Side-chain substitutions in a minibinder against a Lacinutrix LysM protein

A surface rich in glycine and alanine gives a binder few large side chains to grip and leaves polar backbone groups within reach. This site on a LysM peptidoglycan-binding domain-containing protein from Lacinutrix poses that problem, with a lysine, an aspartate and a tyrosine set among the small residues. All structures and outcomes here are computed predictions, and none has been tested experimentally.

Target sequence: MVRAKYQGVLDLGEKLNIANGDISEANGVLTVKGTAATPYDKNLLWDAIKSAGGESPSDIVADIAVADSSVFARHTVKSGETLGAIAKQYYGSAGKYNAIFSANTDILKNPDVIHPDQELIIPNL

Starting binder: QRELSEDEDEFFNRMEDELTAFKRYLERLADNAGDDPELQRRVRIAEAIYRAFNAIMNFLIRLLQQ

Modelled complex:
């Protein structure tokens, strides 16, 4: 059953609180619609789709909108994180930490010091 | 401001991975310390070293991007 094949995608969508979600199955094709909060969340959903179905799966149709494309992501700081680790997570590059610092100078005074539960904007590059 | 080269970018990604591994080691050290005040003091020193490594990395990145 195609829904079982893509259950990981549906579980991720629930974890990400995808708005206006709609899931239907017909003729061996799963149709998924919804609105991701940010471009990064949309990318996570597409990564999950490709992990389950391959690069160009023919048994799933996804229409995922983005609610806020003015930022790339939003991130709640976890214990022990650095801006370098966060930059690596979102951009693939620890060296881009300063872009995150510069976007968050309202709460960050020093790029070397961040604290758990701080809410950071991850800017589009 | 200068963009990091591909080699520089890979180097700093690897260094960030080592910082993560060091942090995980510190968490194990803290767990093993329990309530022992002397071991807790050693953990605090190790955590200060960890923070210094992070600051040095960030400084080097800024220097190379100038």
């Amino acid at each position: 059953m195609v829904r079982a094949k893509y259950q990981g995608v549906l579980d991720l969508g629930e974890k990400l609180n995808i708005a206006n979600g709609d899931i239907s199955e017909a003729n061996g094709v799963l149709t998924v619609k919804g609105t991701a909060a940010t471009p990064y969340d949309k990318n996570l959903l597409w990564d999950a789709i490709k992990s389950a179905g391959g690069e160009s799966p023919s048994d799933i149709v996804a229409d995922i909108a983005v609610a806020d494309s003015s930022v790339f992501a939003r991130h709640t700081v976890k214990s022990g994180e650095t801006l370098g680790a966060i930059a690596k997570q979102y951009y693939g590059s620890a060296g881009k930490y300063n872009a995150i610092f510069s976007a968050n100078t309202d709460i960050l005074k020093n790029p070397d010091v961040i604290h758990p539960d701080q809410e950071l904007i991850i800017p589009n590059l | 401001q200068r963009e990091l080269s591909e080699d520089e970018d890979e180097f700093f990604n690897r260094m960030e991975d080592e910082l993560t591994a060091f942090k995980r080691y510190l968490e194990r050290l803290a767990d093993n310390a329990g309530d022992d005040p002397e071991l807790q003091r050693r953990v605090r020193i190790a955590e200060a070293i960890y923070r210094a490594f992070n600051a040095i990395m960030n400084f080097l990145i800024r220097l190379l991007q100038q």

The binder has 66 residues and two helices. Its first helix meets target G80, T82, G84, A85, K88 and the G92–A94 loop, while its second meets target G95, Y97 and D112. Each design is built on and compared with the template, the best design so far, which is initially the starting binder.

The design combining E3R, N13D and N54Q is predicted to bind much worse, and it cannot be placed reliably on the target. Binder N13 and N54 hydrogen-bond to target backbone, at G92 and A94 and at D112 respectively, while E3 makes no lasting contact. Aspartate lacks the amide donor and glutamine displaces it, so either could be responsible.

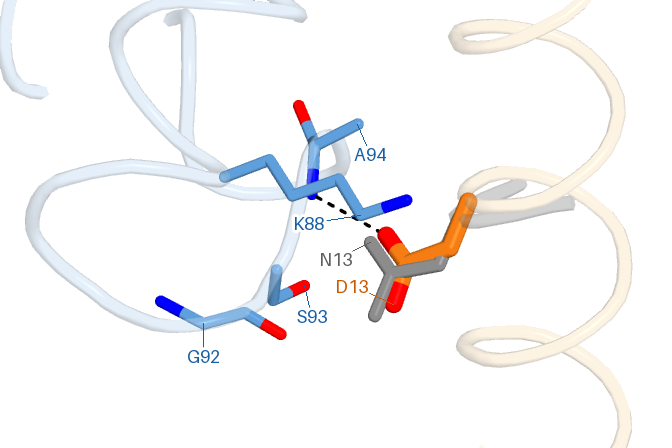
N13D near target K88, G92, S93 and A94, with the old side chain gray, the new one orange and target residues blue. Dashes in these pictures mark polar contacts in a single prediction; a bond that most other predictions lack is treated as absent in the text.

With R24Q and R51L, the binder is predicted to bind better, and this design becomes the template. Neither position holds a contact with the target before or after. Removing two positive charges may favor the binder's own fold, but the contacts do not explain the gain.

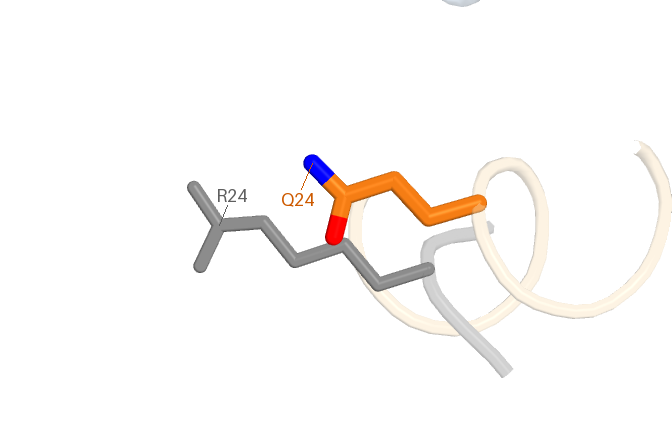
R24Q, with no target residue near enough to draw.

D9E with E27I gives much worse predicted binding. Binder E9 keeps the hydrogen bond to target S93 but loses the close fit that D9 has against it. I27 rests against target S79, which E27 only grazes. The longer acid or the hydrophobic group beside a serine may be unfavorable, though such modest changes hardly explain so large a loss.

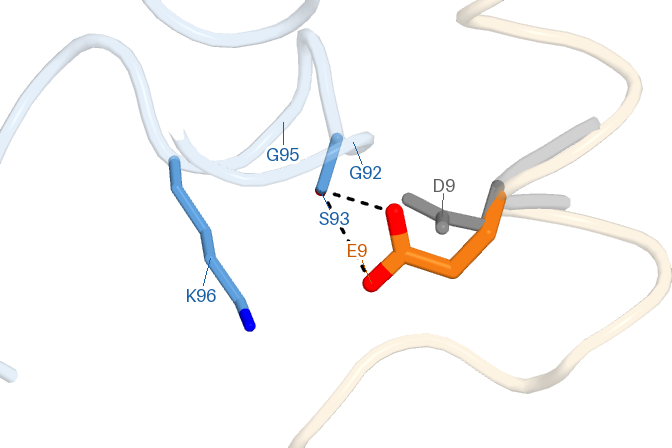
D9E beside target G92, S93, G95 and K96.

D17E, E27K and A55R together are predicted to bind much worse, with no dependable binding arrangement. In the template, binder D17 forms a salt bridge with target K88, E27 skims target S79, and A55 sits against target D112. Arginine complements that aspartate in charge but may be too bulky for an alanine's space.

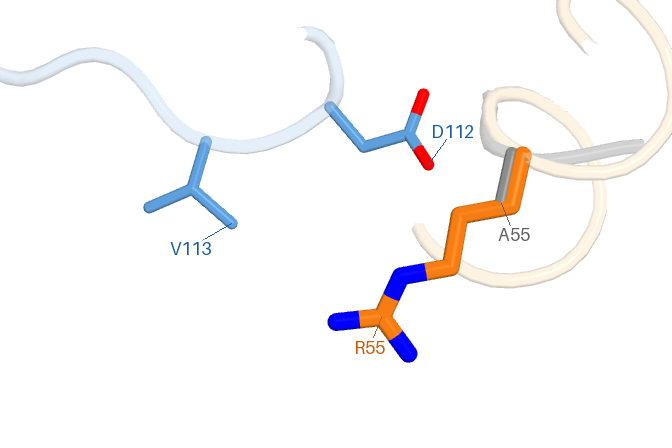
A55R beside target D112 and V113.

The pair L19E and N54Y is predicted to bind much worse and leaves the binder's position uncertain. Binder N54 lies against target T82 while bonding to the D112 backbone, a fit that tyrosine is unlikely to reproduce. L19 does not engage the target, but a charge there could disturb packing between the binder's helices.

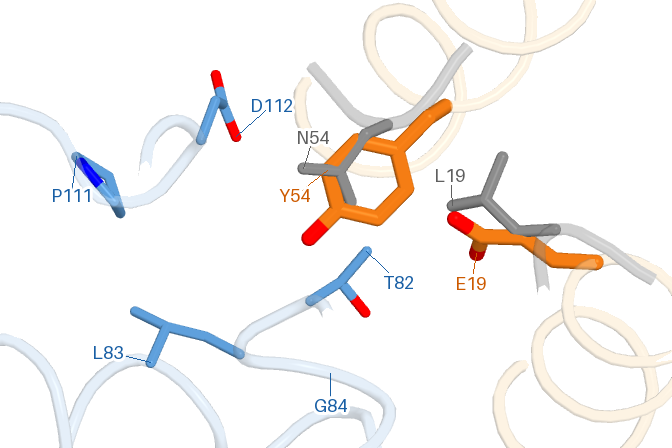
N54Y and L19E, with target T82, L83, G84, P111 and D112.

Q1S with Y50F is predicted to bind better, and both enter the template. Binder position 1 stays clear of the target. Y50 only brushes target G80 and T82, whereas F50 settles against T82, perhaps because losing the hydroxyl lets the ring approach more closely. Binder R62 also trades its hydrogen bond to target Y97 for packing against Y97 and N98.

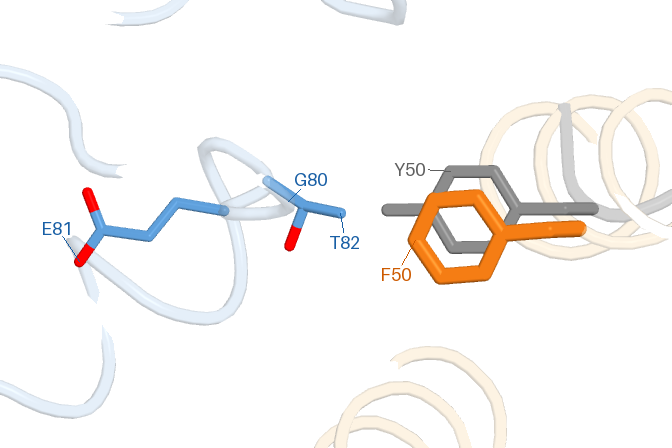
Y50F near target G80, E81 and T82.

Predicted binding is worse with F12L and A55G. Binder position 12 touches target A94 lightly either way, but G55 loses most of the contact with target D112. Binder N54 no longer rests against target T82, nor R62 against Y97 and N98, although binder E27 gains a hydrogen bond to the target G80 backbone. Glycine may loosen the second helix.

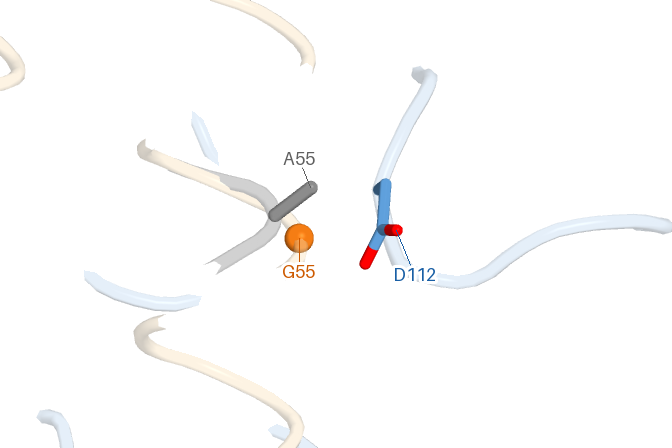
A55G beside target D112.

A design carrying D17E and F50I is predicted to bind worse. Binder E17 preserves the salt bridge to target K88 and also lies against it, and binder K23 gains a hydrogen bond to the target G80 backbone. I50, however, loses contact with target T82. The shorter reach of isoleucine is a plausible cause, although a cost from E17 cannot be excluded.

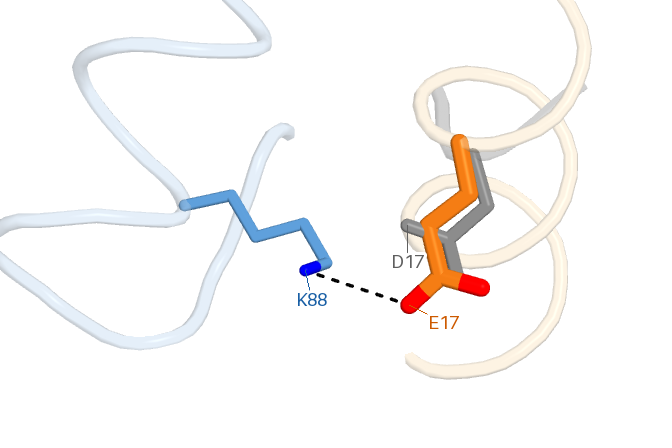
D17E beside target K88.

L26I, E27D and I61A together are predicted to bind better, and all three are carried forward. Binder position 26 stays out of the interface, D27 gives up a marginal contact with target S79, and A61 only grazes target G95 and Y97, where I61 fits closely. Less bulk may let the helix seat more comfortably, but the contacts show no clear source of the gain.

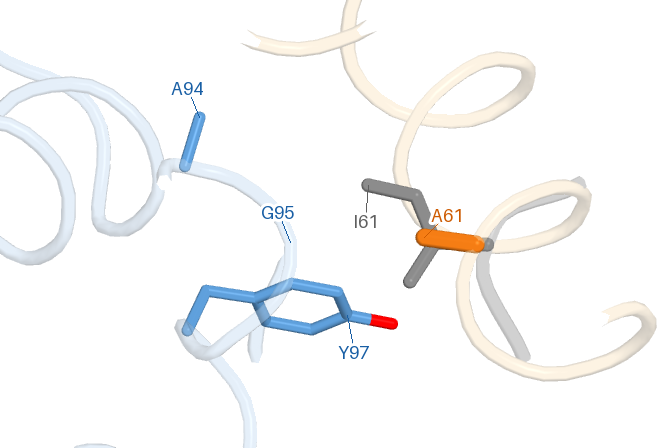
I61A near target A94, G95 and Y97.

Combining N54Y with R62H makes predicted binding much worse, and no reliable complex emerges. The substitutions replace binder N54, which meets target T82 and D112, and R62, which lies along target Y97 and N98. Tyrosine at 54 has now accompanied a large loss with different partners, which suggests that the ring fits poorly.

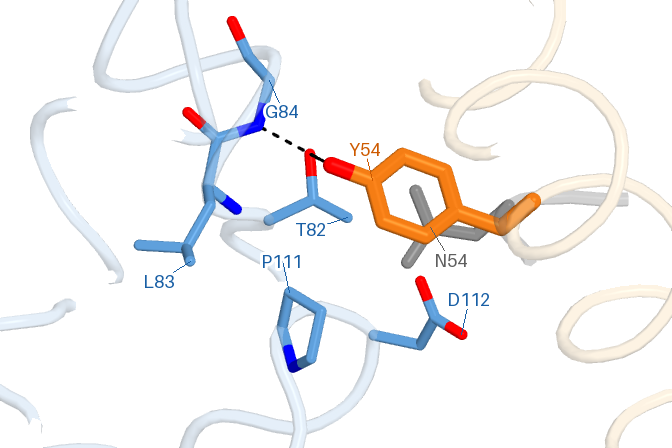
N54Y among target T82, L83, G84, P111 and D112.

N13I with K23R is predicted to bind worse. Binder R23 meets target G80 just as K23 does. I13 remains against target K88 but cannot make the asparagine's hydrogen bonds to the G92 and A94 backbone. Their loss is the likelier cause, since nonpolar contact does not satisfy backbone polar groups.

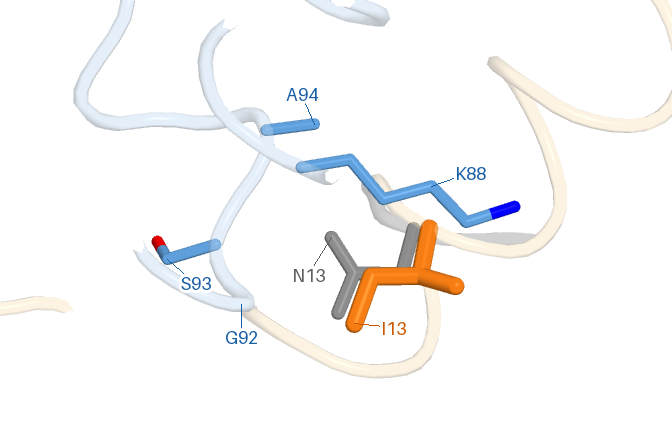
N13I near target K88, G92, S93 and A94.

With E16I and N54F, the design is predicted to bind much worse and has no well-defined placement. Binder E16 hydrogen-bonds to target T82 and the A85 backbone while lying across G84, A85 and A94. Hydrophobic replacements remove both this polar group and the N54 amide that bonds to target D112, so their effects cannot be separated.

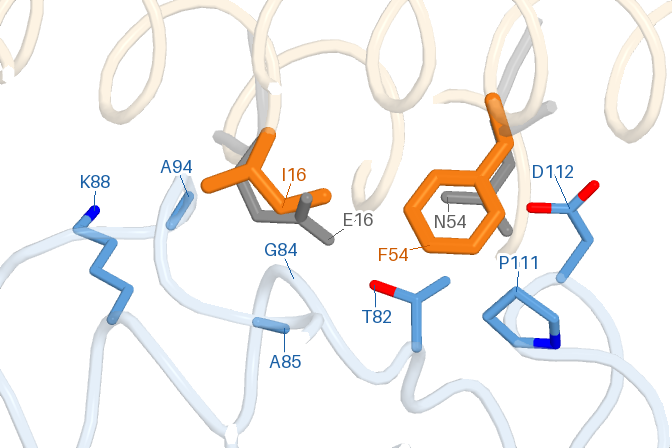
E16I and N54F, with target T82, G84, A85, K88, A94, P111 and D112.

E16I paired with N58W also gives much worse predicted binding, again without a trustworthy placement. Binder N58 fits against target Y97, with a backbone hydrogen bond there and another hydrogen bond to D112. Tryptophan may overcrowd that space, while branched isoleucine at 16 may sit badly over target G84 and A85.

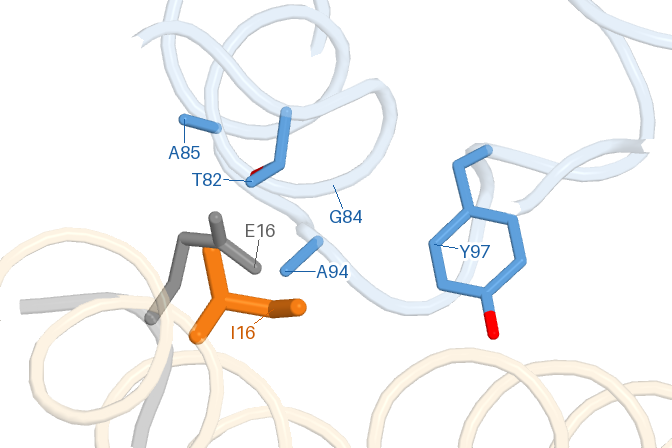
E16I near target T82, G84, A85, A94 and Y97.

The combination of N13D, F50M and F59I is predicted to bind much worse, and its docking is unresolved. Binder F50 rests against target T82, and F59 only skims target Y97. D13 again puts a negative charge where the amide bonds to the target G92 and A94 backbone. It may repel the carbonyls, though the replaced rings could also matter.

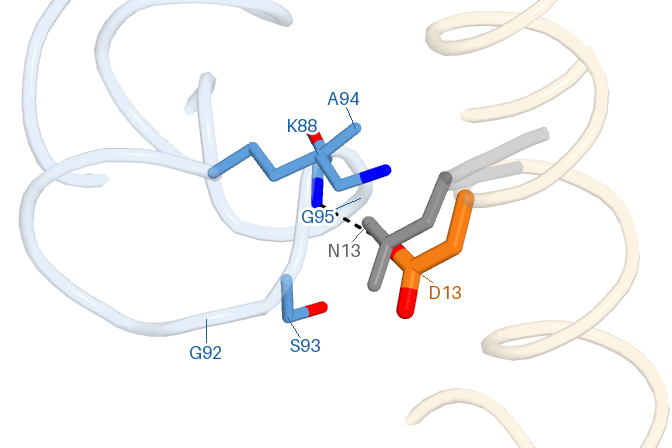
N13D beside target K88, G92, S93, A94 and G95.

K23Q with R62Y is predicted to bind about as well as the template, which is retained. Binder Q23 keeps the contact with target G80. Y62 loses target N98 and only brushes Y97, while binder L4 gains contact with target G95. Neither positive charge appears essential in this combination.

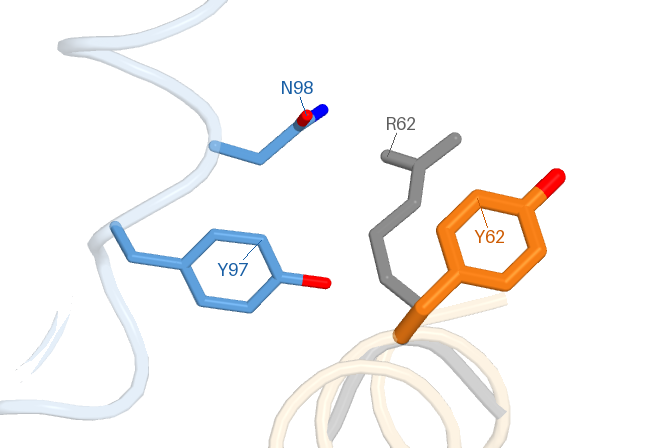
R62Y beside target Y97 and N98.

D9H and N58M lead to much worse predicted binding. Binder H9 keeps the hydrogen bond to target S93 and lies against S93 and K96, and binder L4 reaches target G95. M58 spreads across target L83, Y97, P111 and D112, keeping the backbone bond to Y97 but losing the bond to D112. Binder N54 also loses its D112 bond, and R62 leaves target N98. The added packing apparently cannot replace those polar contacts.

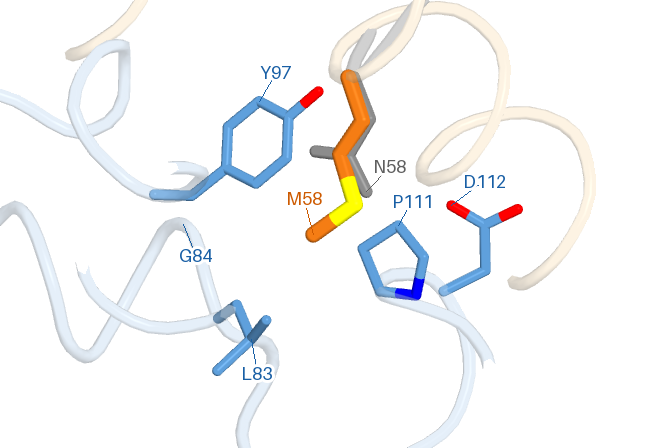
N58M among target L83, G84, Y97, P111 and D112.

The design with N54A and R62D is predicted to bind much worse. Binder A54 loses the hydrogen bond to the target D112 backbone and retains only faint contact with T82. D62 stays against target Y97 and hydrogen-bonds to it, but leaves N98. Because alanine cannot crowd the site, the result suggests that the amide at 54 matters, although the charge reversal at 62 may contribute.

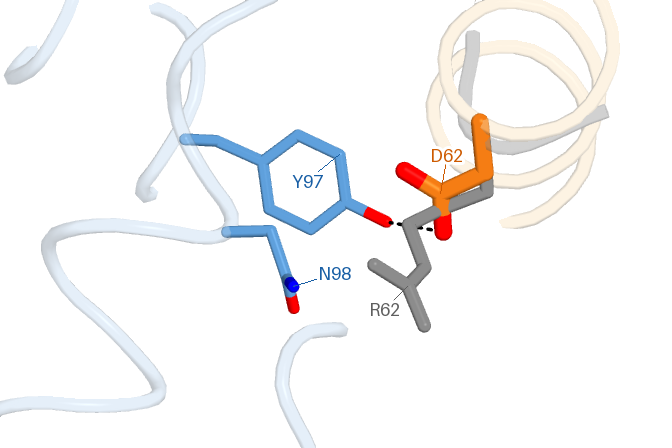
R62D beside target Y97 and N98.

F12Y, E16D and N54D together are predicted to bind much worse, with no credible bound arrangement. Binder F12 only grazes target A94 and G95. D16 may be too short to reach target T82 and A85, and D54 replaces a hydrogen-bond donor with a negative charge near the acidic target D112.

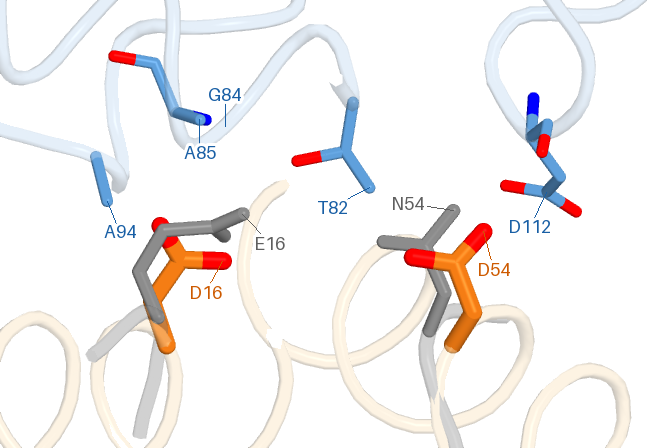
E16D and N54D overlaid on the template's pose, with target T82, G84, A85, A94 and D112.

F12I with E16Y leaves predicted binding essentially unchanged, and the template is kept. Binder I12 fits more closely against target A94 than F12 does. Y16 lies over target G84 and A94 without the glutamate's hydrogen bonds to T82 and A85. Those bonds therefore seem replaceable, perhaps by a flat ring over small residues with help from I12.

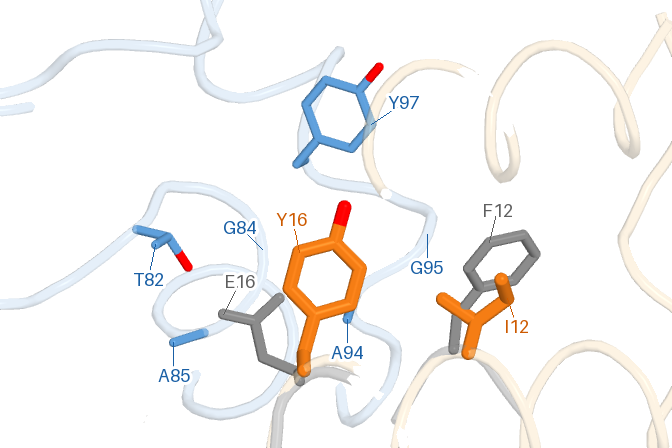
E16Y and F12I, with target T82, G84, A85, A94, G95 and Y97.

The best design overall carries Q1S, R24Q, L26I, E27D, Y50F, R51L and I61A. It is predicted to bind much better than the starting binder, and its interface is modelled with confidence.

Final binder: SRELSEDEDEFFNRMEDELTAFKQYIDRLADNAGDDPELQRRVRIAEAIFLAFNAIMNFLARLLQQ

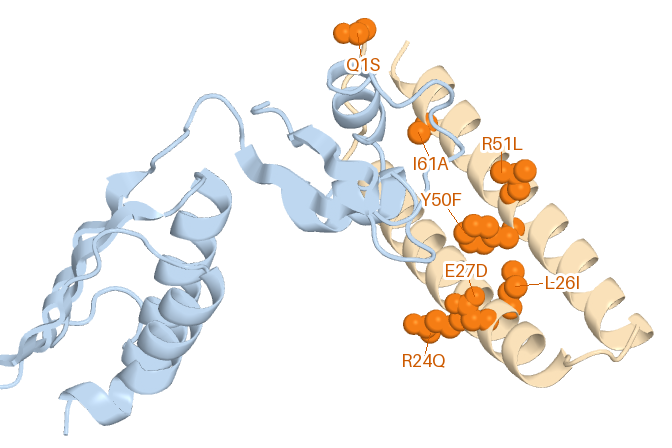
The final complex, with the target pale blue, the binder pale orange and side chains that differ from the start as orange spheres.

The predictions favor a binder that meets this target with compact polar side chains, though every design changes several positions and individual roles remain inferences. Asparagines at binder positions 13, 54 and 58 appear to carry the interface. N13 bonds to the target G92 and A94 backbone, N54 to the D112 backbone, and N58 to D112 while resting against Y97. Every design that replaces one of them is predicted to bind worse.

Around them, the predictions favor binder D9 at target S93, D17 at K88, F50 against T82 and the small A55 against D112. Binder position 16 suits a glutamate reaching target T82 and A85, or a tyrosine when paired with I12. Binder positions 23 and 62 tolerate some change, alanine suffices at 61, and Q65 adds a hydrogen bond to the target G95 backbone. The substitutions to avoid, by these predictions, are acidic or hydrophobic replacements for the asparagines, isoleucine or aspartate at 16, and glycine or arginine at 55.